The surface this binder covered was a patch made largely of loops, edged by helices and a strand, on a DUF5615 domain-containing protein from Acidobacteriota. Our sequence may represent just one domain of that protein. The binder was a helical miniprotein of 63 residues. Every structure and effect you will hear about came from prediction, and real binding may differ.

Here is the target: MIVLDEQLNDAQIARDIARWYKGAVINILQLRPHTRIFDDAIPTLLRTIKQPIFVTINYTDFWKVAPASNNYCIICFKLSANEMYLISELLRRVFSLEEFRTKRSRMGAVVSVRGKSLQTYRAS

And here is the starting binder: SFEATLRESERVIRRYEGREELRGLVNDLREDLEDAKAGAGPEEDFITILQTNINLIRAAAAQ

In silico complex, binder last:
């Protein structure tokens, strides 16, 4: 399951991902539709799904801030709001990398994507 | 209960497997149900996981 951060709520983003991704693509608001979700509650909320991939452009609030855990993967894209249409293509490229090719290999990682640069920290 | 959650998961899969717009959610529920039946983790964790997947499917079906 891919879980999109709340700002990624354009249905076209989810449709573009669904063209190549076989699991569900949801927005995090669907897990708590009546409650504002603060960034520090997101790791707890992600544990209610089996090994989700959380996707965000809120780079500064997640990169080197979010705890890495084997219960999920977090992918942070350094994009502006008007670049959100690139998410599906960029996410597909990350999943094509050997180190992220499988669901198992993604878990435990917090990934930074900035242009062609990719960095990662992992759960111990 | 864990057994009741497994039965509910099976009913939800049968009810919604023909809905193309729900295919990803039904696929994830089916995969997680197989893992739960195989004992791939604590039963309490799977109760939460399966119920979350069921709630997502039902909410999407109501729209």
């Amino acid at each position: 399951m891919i879980v999109l951060d709340e700002q990624l709520n354009d249905a076209q983003i989810a449709r573009d991902i669904a063209r190549w991704y076989k699991g569900a693509v949801i927005n995090i608001l669907q897990l708590r539709p009546h409650t504002r979700i603060f960034d520090d509650a997101i790791p707890t909320l992600l544990r209610t799904i089996k090994q989700p991939i959380f996707v965000t452009i809120n780079y500064t609030d997640f990169w080197k801030v979010a705890p890495a855990s084997n219960n999920y993967c977090i992918i942070c894209f350094k994009l502006s709001a008007n670049e959100m249409y690139l998410i599906s293509e960029l996410l597909r490229r990350v999943f094509s990398l050997e180190e992220f090719r499988t669901k198992r290999s993604r878990m435990g990682a917090v990934v930074s994507v900035r242009g062609k640069s990719l960095q990662t920290y992992r759960a111990s | 209960s864990f057994e009741a959650t497994l039965r509910e998961s099976e009913r939800v899969i049968r009810r919604y497997e023909g809905r193309e717009e729900l295919r990803g959610l039904v696929n994830d529920l089916r995969e997680d149900l197989e893992d739960a039946k195989a004992g791939a983790g604590p039963e309490e964790d799977f109760i939460t996981i399966l119920q979350t997947n069921i709630n997502l499917i039902r909410a999407a079906a109501a729209q």

The binder's second helix ran past the target's Ala24, Lys103 and Lys50, while its third reached from the loop around Lys50 to a patch near Met1. A script chose each swap and made it on the best design so far, which I'll call the template.

We began with the binder's Ile49 to Leu, a variant predicted to bind far less tightly than the template. Ile49, on the third helix, had rested against the target's Lys50. With leucine there, no reliable placement of the binder emerged. The two side chains are equally large and similarly hydrophobic, differing in where they branch, so the old contact hardly explained such a drop.

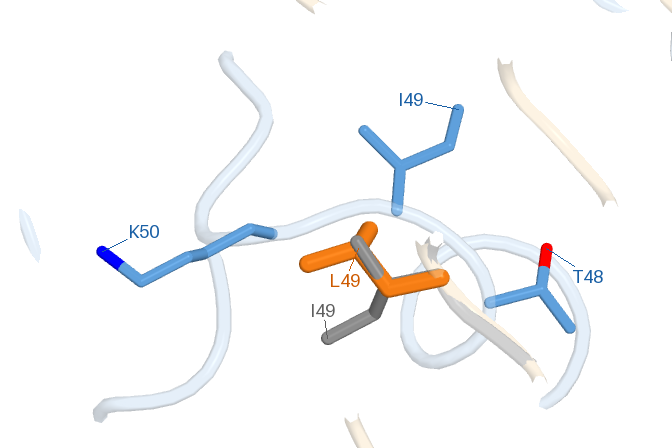
Ile49 to Leu, laid onto the earlier pose near the target's Thr48, Ile49 and Lys50, with the old side chain gray, the new one orange and target residues blue. These views use one predicted model apiece and draw its polar contacts as dashes; a bond that most other predictions lack is treated as absent in the text.

Next came Asp28 to Trp, and its predicted affinity trailed the template's by a long way. From the binder's second helix, Asp28 had touched the target's Met1 and Gly23 and hydrogen-bonded to the backbone of Ala24. The variant's position on the target was uncertain. A bulky indole cannot accept a hydrogen bond as a carboxylate does, and it may also have crowded this close approach.

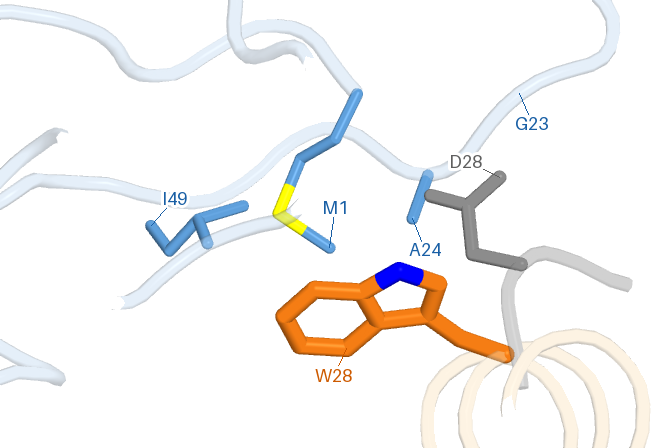
Asp28 to Trp, with the target's Met1, Gly23, Ala24 and Ile49.

The third step was Gly24 to Phe. Judged against the template, its modelled hold was much looser. The binder's Gly24, also on the second helix, had made a backbone-to-backbone hydrogen bond with the target's Ala24, and the variant found no convincing fit. Glycine lets another chain come very near, so a phenyl ring plausibly got in the way.

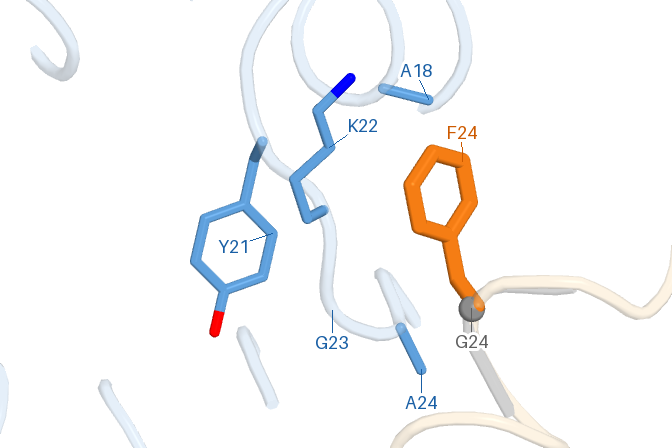
Gly24 to Phe, laid onto the earlier pose beside the target's Ala18 and Tyr21 through Ala24.

For Asp35 to Lys, the computed verdict was sharply reduced binding. Further along the binder's second helix, Asp35 had lain against the target's Lys50 and formed a salt bridge with it. After the swap, the complex could not be modelled with confidence. Reversing the charge would set one lysine against another, likely turning attraction into repulsion.

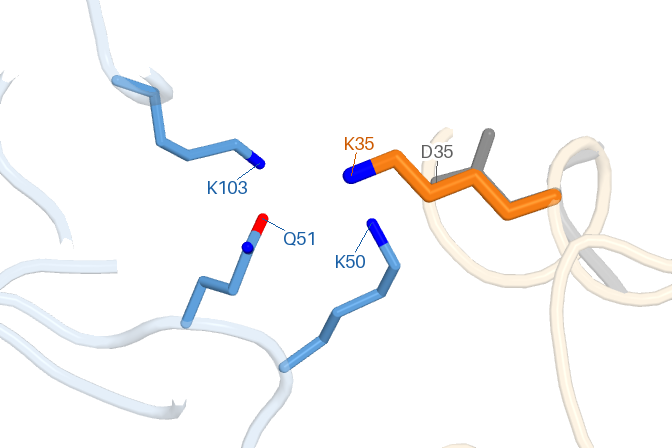
Asp35 to Lys, laid onto the earlier pose near the target's Lys50, Gln51 and Lys103.

With Leu56 changed to Met, the binder was expected to bind much less readily. Leu56, on the third helix, had nestled among the target's Met1, Ile26, Gln30 and Leu31. Methionine gave no dependable arrangement. It is hydrophobic too, but unbranched and more flexible, which suggested that this largely nonpolar patch cared about shape as well as greasiness.

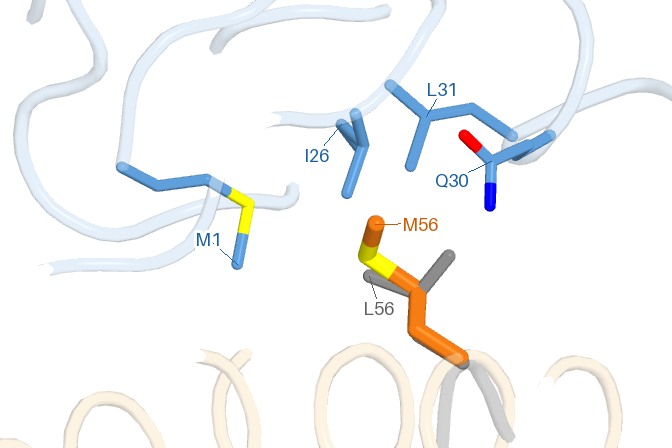
Leu56 to Met, laid onto the earlier pose among the target's Met1, Ile26, Gln30 and Leu31.

Then we had Thr52 to Phe, which showed a large loss of predicted affinity in comparison to the template. Thr52, on the binder's third helix, had hydrogen-bonded to the backbone of the target's Thr48. Phenylalanine, lacking a hydroxyl, leaned on the target's Ile49 and Lys50 instead.

The effects spread. The binder's Asn27 and Asp28 gained hydrogen bonds to the target's backbone at Lys22 and Met1, respectively, and its Asp32 paired with Lys103. But its Asp35 let go of Lys50, and its own Thr48 parted from the target's Thr48. Apparently the new contacts did not repay those lost, and the starting design remained the template.

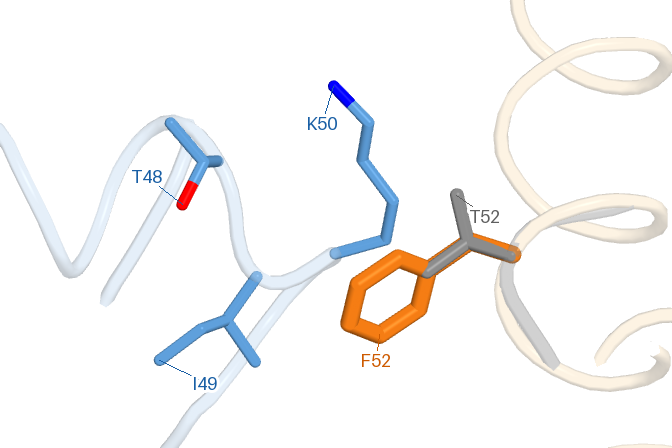
Thr52 to Phe, with the old binder laid onto the new pose near the target's Thr48, Ile49 and Lys50.

The seventh step was Ala40 to Glu, and this variant was predicted to bind more tightly than the template. Ala40 sat in the binder's loop between the second and third helices, with no lasting contact to the target. Glutamate only grazed the target's Lys50. Extra negative charge near that lysine might have helped, though so faint a contact was thin evidence. Glu40 was carried forward into the new template.

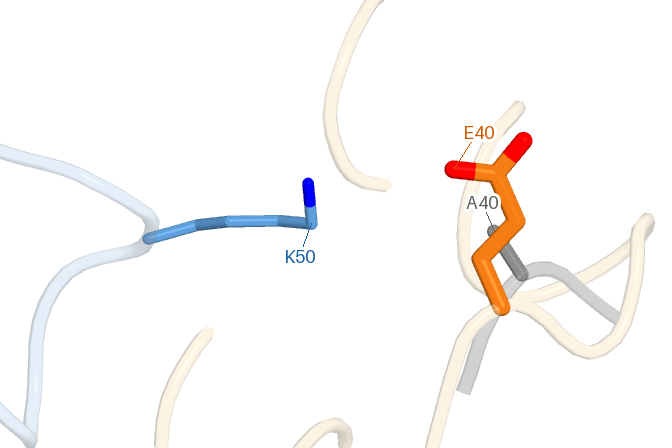
Ala40 to Glu, with the target's Lys50.

On that background came Glu31 to Pro, whose computed affinity fell far short of the template's. The binder's Glu31 had formed a salt bridge with the target's Lys103, and without it the binder had no clear resting place. Proline removed the charge, and it also lacks the backbone hydrogen that a helix needs midway along. Either could have mattered, and this swap could not separate them.

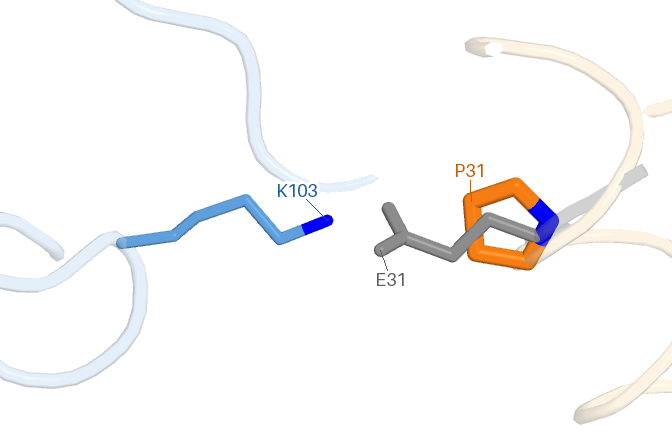
Glu31 to Pro, laid onto the earlier pose near the target's Lys103.

We then came to Ile49 to Arg. Its predicted hold was neither appreciably firmer nor looser than the template's. In this template the binder's Ile49 touched the target's Ile49 and Lys50, and arginine reached both, although the binder's Phe46 lost touch with Lys50. The hydrocarbon stem of arginine may have stood in for isoleucine, though why leucine had fared so differently, on an earlier background, remained unclear. The template kept isoleucine.

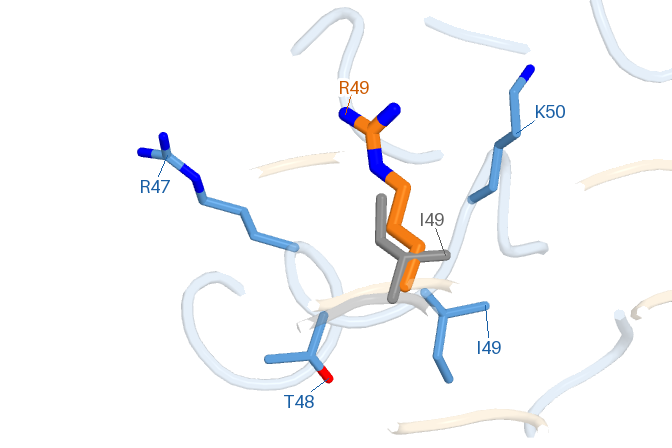
Ile49 to Arg, with the target's Arg47, Thr48, Ile49 and Lys50.

Gly24 to Phe came up again, now alongside Glu40, and the modelled verdict was greatly reduced binding. As before, glycine's backbone bond to the target's Ala24 gave way to a complex with no trustworthy arrangement. The repeat supported the idea that there was too little room for a ring here.

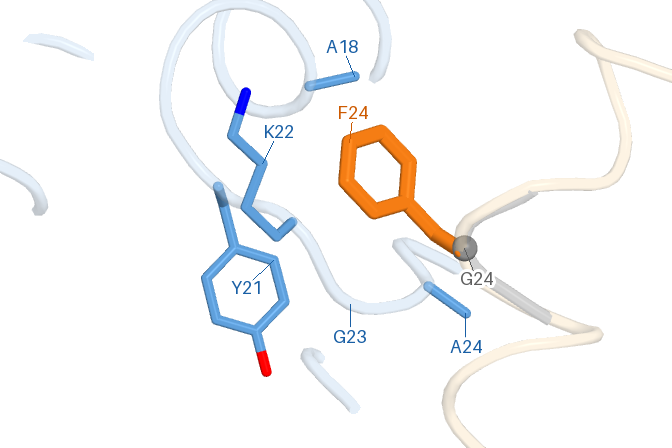
Gly24 to Phe on the Glu40 template, laid onto the earlier pose beside the target's Ala18 and Tyr21 through Ala24.

With Asn27 swapped to Tyr, the binder was expected to bind more readily. Asn27, about a turn along the second helix from Gly24, had only brushed the target's Lys22. Tyrosine lay against both Lys22 and Gly23. A flat ring can cover a lysine's hydrocarbon stem and the exposed backbone of a glycine, and that broader coverage probably accounted for the gain. Tyr27 joined Glu40 in the template.

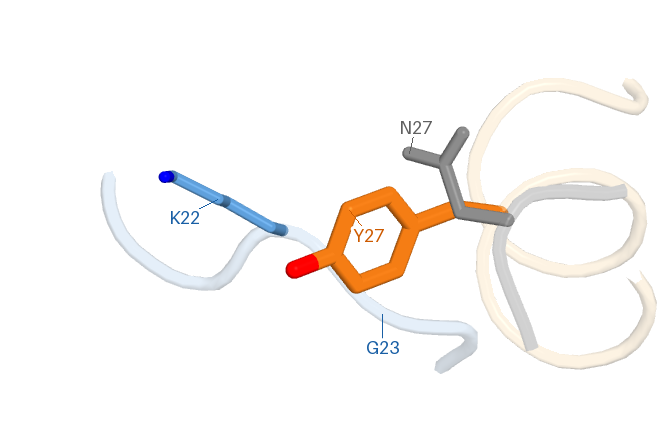
Asn27 to Tyr, with the target's Lys22 and Gly23.

The twelfth step, Asp35 to Asn, showed a steep loss of predicted affinity relative to that template. Asparagine is nearly the shape of aspartate but uncharged. The salt bridge to the target's Lys50 vanished, Asn35 made no persistent contact, and the binder shifted. Its Asp32 left Lys50 for Lys103, its Phe46 also left Lys50, and its Thr48 lost the target's Thr48, while its Thr52 picked up the target's Ile49. With no new acidic partner for Lys50, this end of the interface seemed to have slipped.

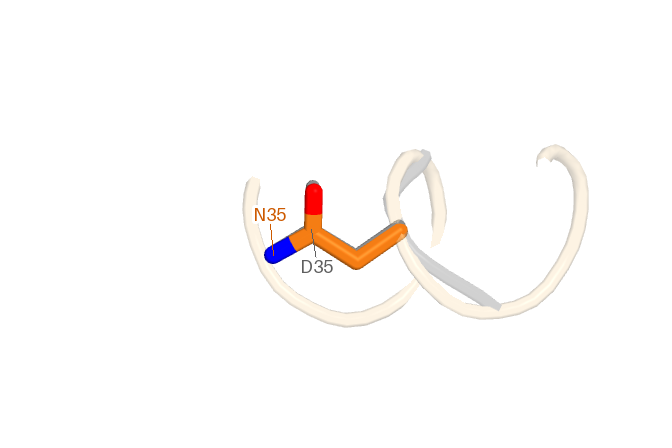
Asp35 to Asn, with the old binder laid onto the new pose and no target residue near enough to be drawn.

Next was Ile49 to Tyr, a variant expected to bind more tightly than the template. Here the binder's isoleucine had rested on the target's Lys50 alone, whereas tyrosine spread across the target's Thr48, Ile49 and Lys50. Of the side chains tried at this position, the broad aromatic one seemed best able to cover that loop, although the backgrounds differed. Tyr49 was carried forward with Tyr27 and Glu40.

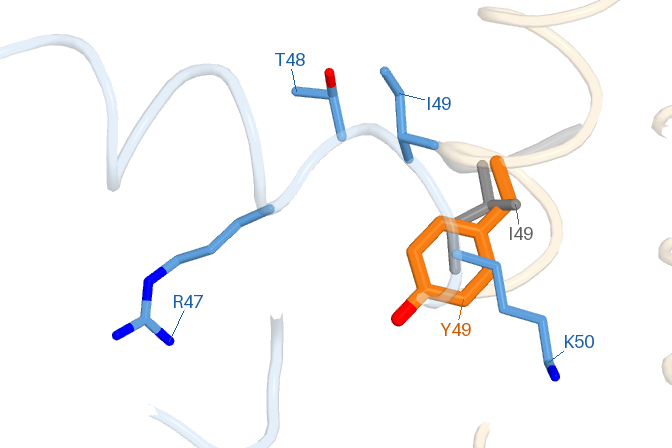
Ile49 to Tyr, with the target's Arg47, Thr48, Ile49 and Lys50.

Then came Glu40 to Ala, and its computed affinity roughly equalled the template's. Restoring alanine to the binder's loop removed only the glancing contact with the target's Lys50. Whatever glutamate had contributed earlier appeared dispensable now that both tyrosines were present. With nothing gained, the template kept Glu40.

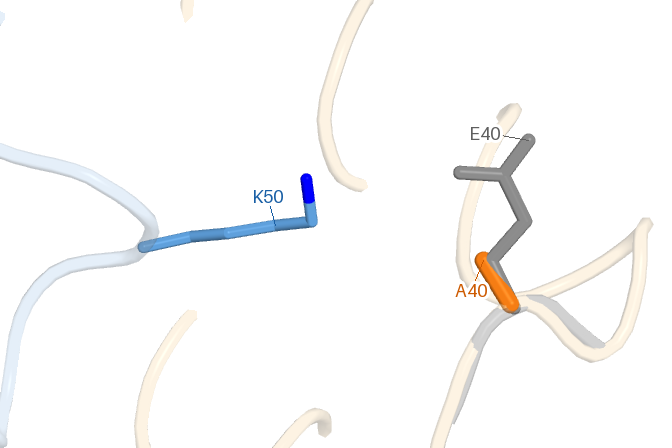
Glu40 to Ala, with the target's Lys50.

The following step was Asp35 to Gly. Judged against the template, its modelled hold was about as firm. Glycine gave up both the packing and the salt bridge with the target's Lys50, but this time the binder's Glu40 formed a salt bridge with that lysine.

Taken with the lysine and asparagine variants, this suggested that Lys50 needed an acidic partner, which could come from more than one position. Glu40 had also been present beside Asn35 without taking over. Perhaps glycine left it more room, or perhaps Tyr49 steadied the region; the contacts did not settle that. Asp35 stayed in the template.

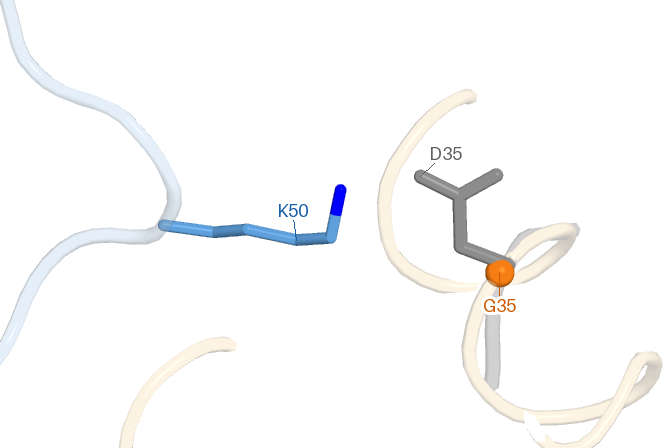
Asp35 to Gly, with the target's Lys50.

For Tyr27 to Arg, the predicted verdict was essentially unchanged binding. Arginine, on the binder's second helix, still lay against the target's Lys22 but no longer touched Gly23. So neither an aromatic ring nor the Gly23 contact seemed essential. What tyrosine and arginine shared, and asparagine lacked, may have been the reach to lie along Lys22. The template kept tyrosine.

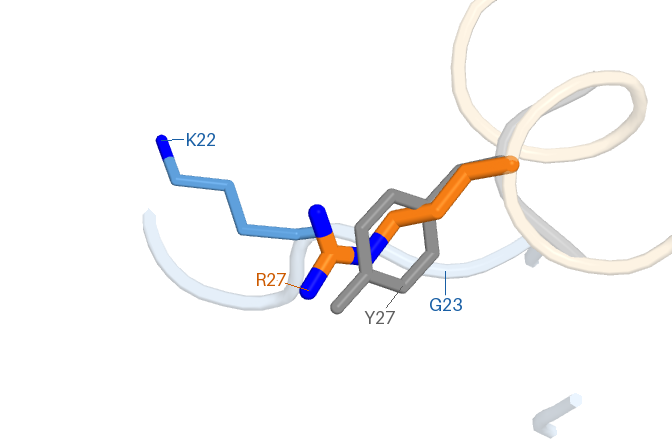
Tyr27 to Arg, with the target's Lys22 and Gly23.

The best design overall therefore carried Asn27 to Tyr, Ala40 to Glu and Ile49 to Tyr. It was predicted to bind far better than the starting design, and its interface was modelled with confidence.

Here is its sequence: SFEATLRESERVIRRYEGREELRGLVYDLREDLEDAKAGEGPEEDFITYLQTNINLIRAAAAQ

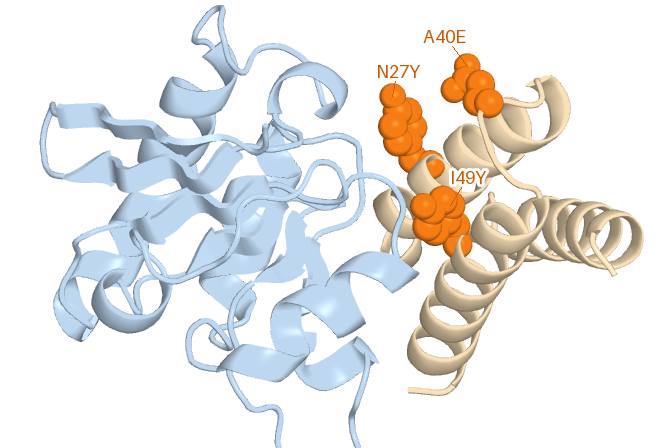
The whole final complex, with the target pale blue, the binder pale orange and the side chains that differ from the start as orange spheres.

So what did this target want from a binder? On the second helix, the predictions favored a close approach to the target's Ala24, with tiny glycine at binder position 24 and hydrogen-bonding aspartate at 28. They favored a far-reaching side chain at 27, tyrosine or arginine, along the target's Lys22. They also favored acids facing the target's other interface lysines: Glu31 for Lys103, and Asp35 for Lys50, with Glu40 as a possible substitute.

On the third helix, the predictions favored a broad tyrosine at binder position 49 over the target's Thr48 to Lys50 loop, a small hydroxyl-bearing threonine at 52, and branched leucine at 56 against the patch around Met1 and Ile26.

They disfavored bulky rings at binder positions 24, 28 and 52, proline at 31, and lysine or asparagine at 35. Even mild-looking swaps, leucine at 49 and methionine at 56, were predicted to cost a great deal of binding.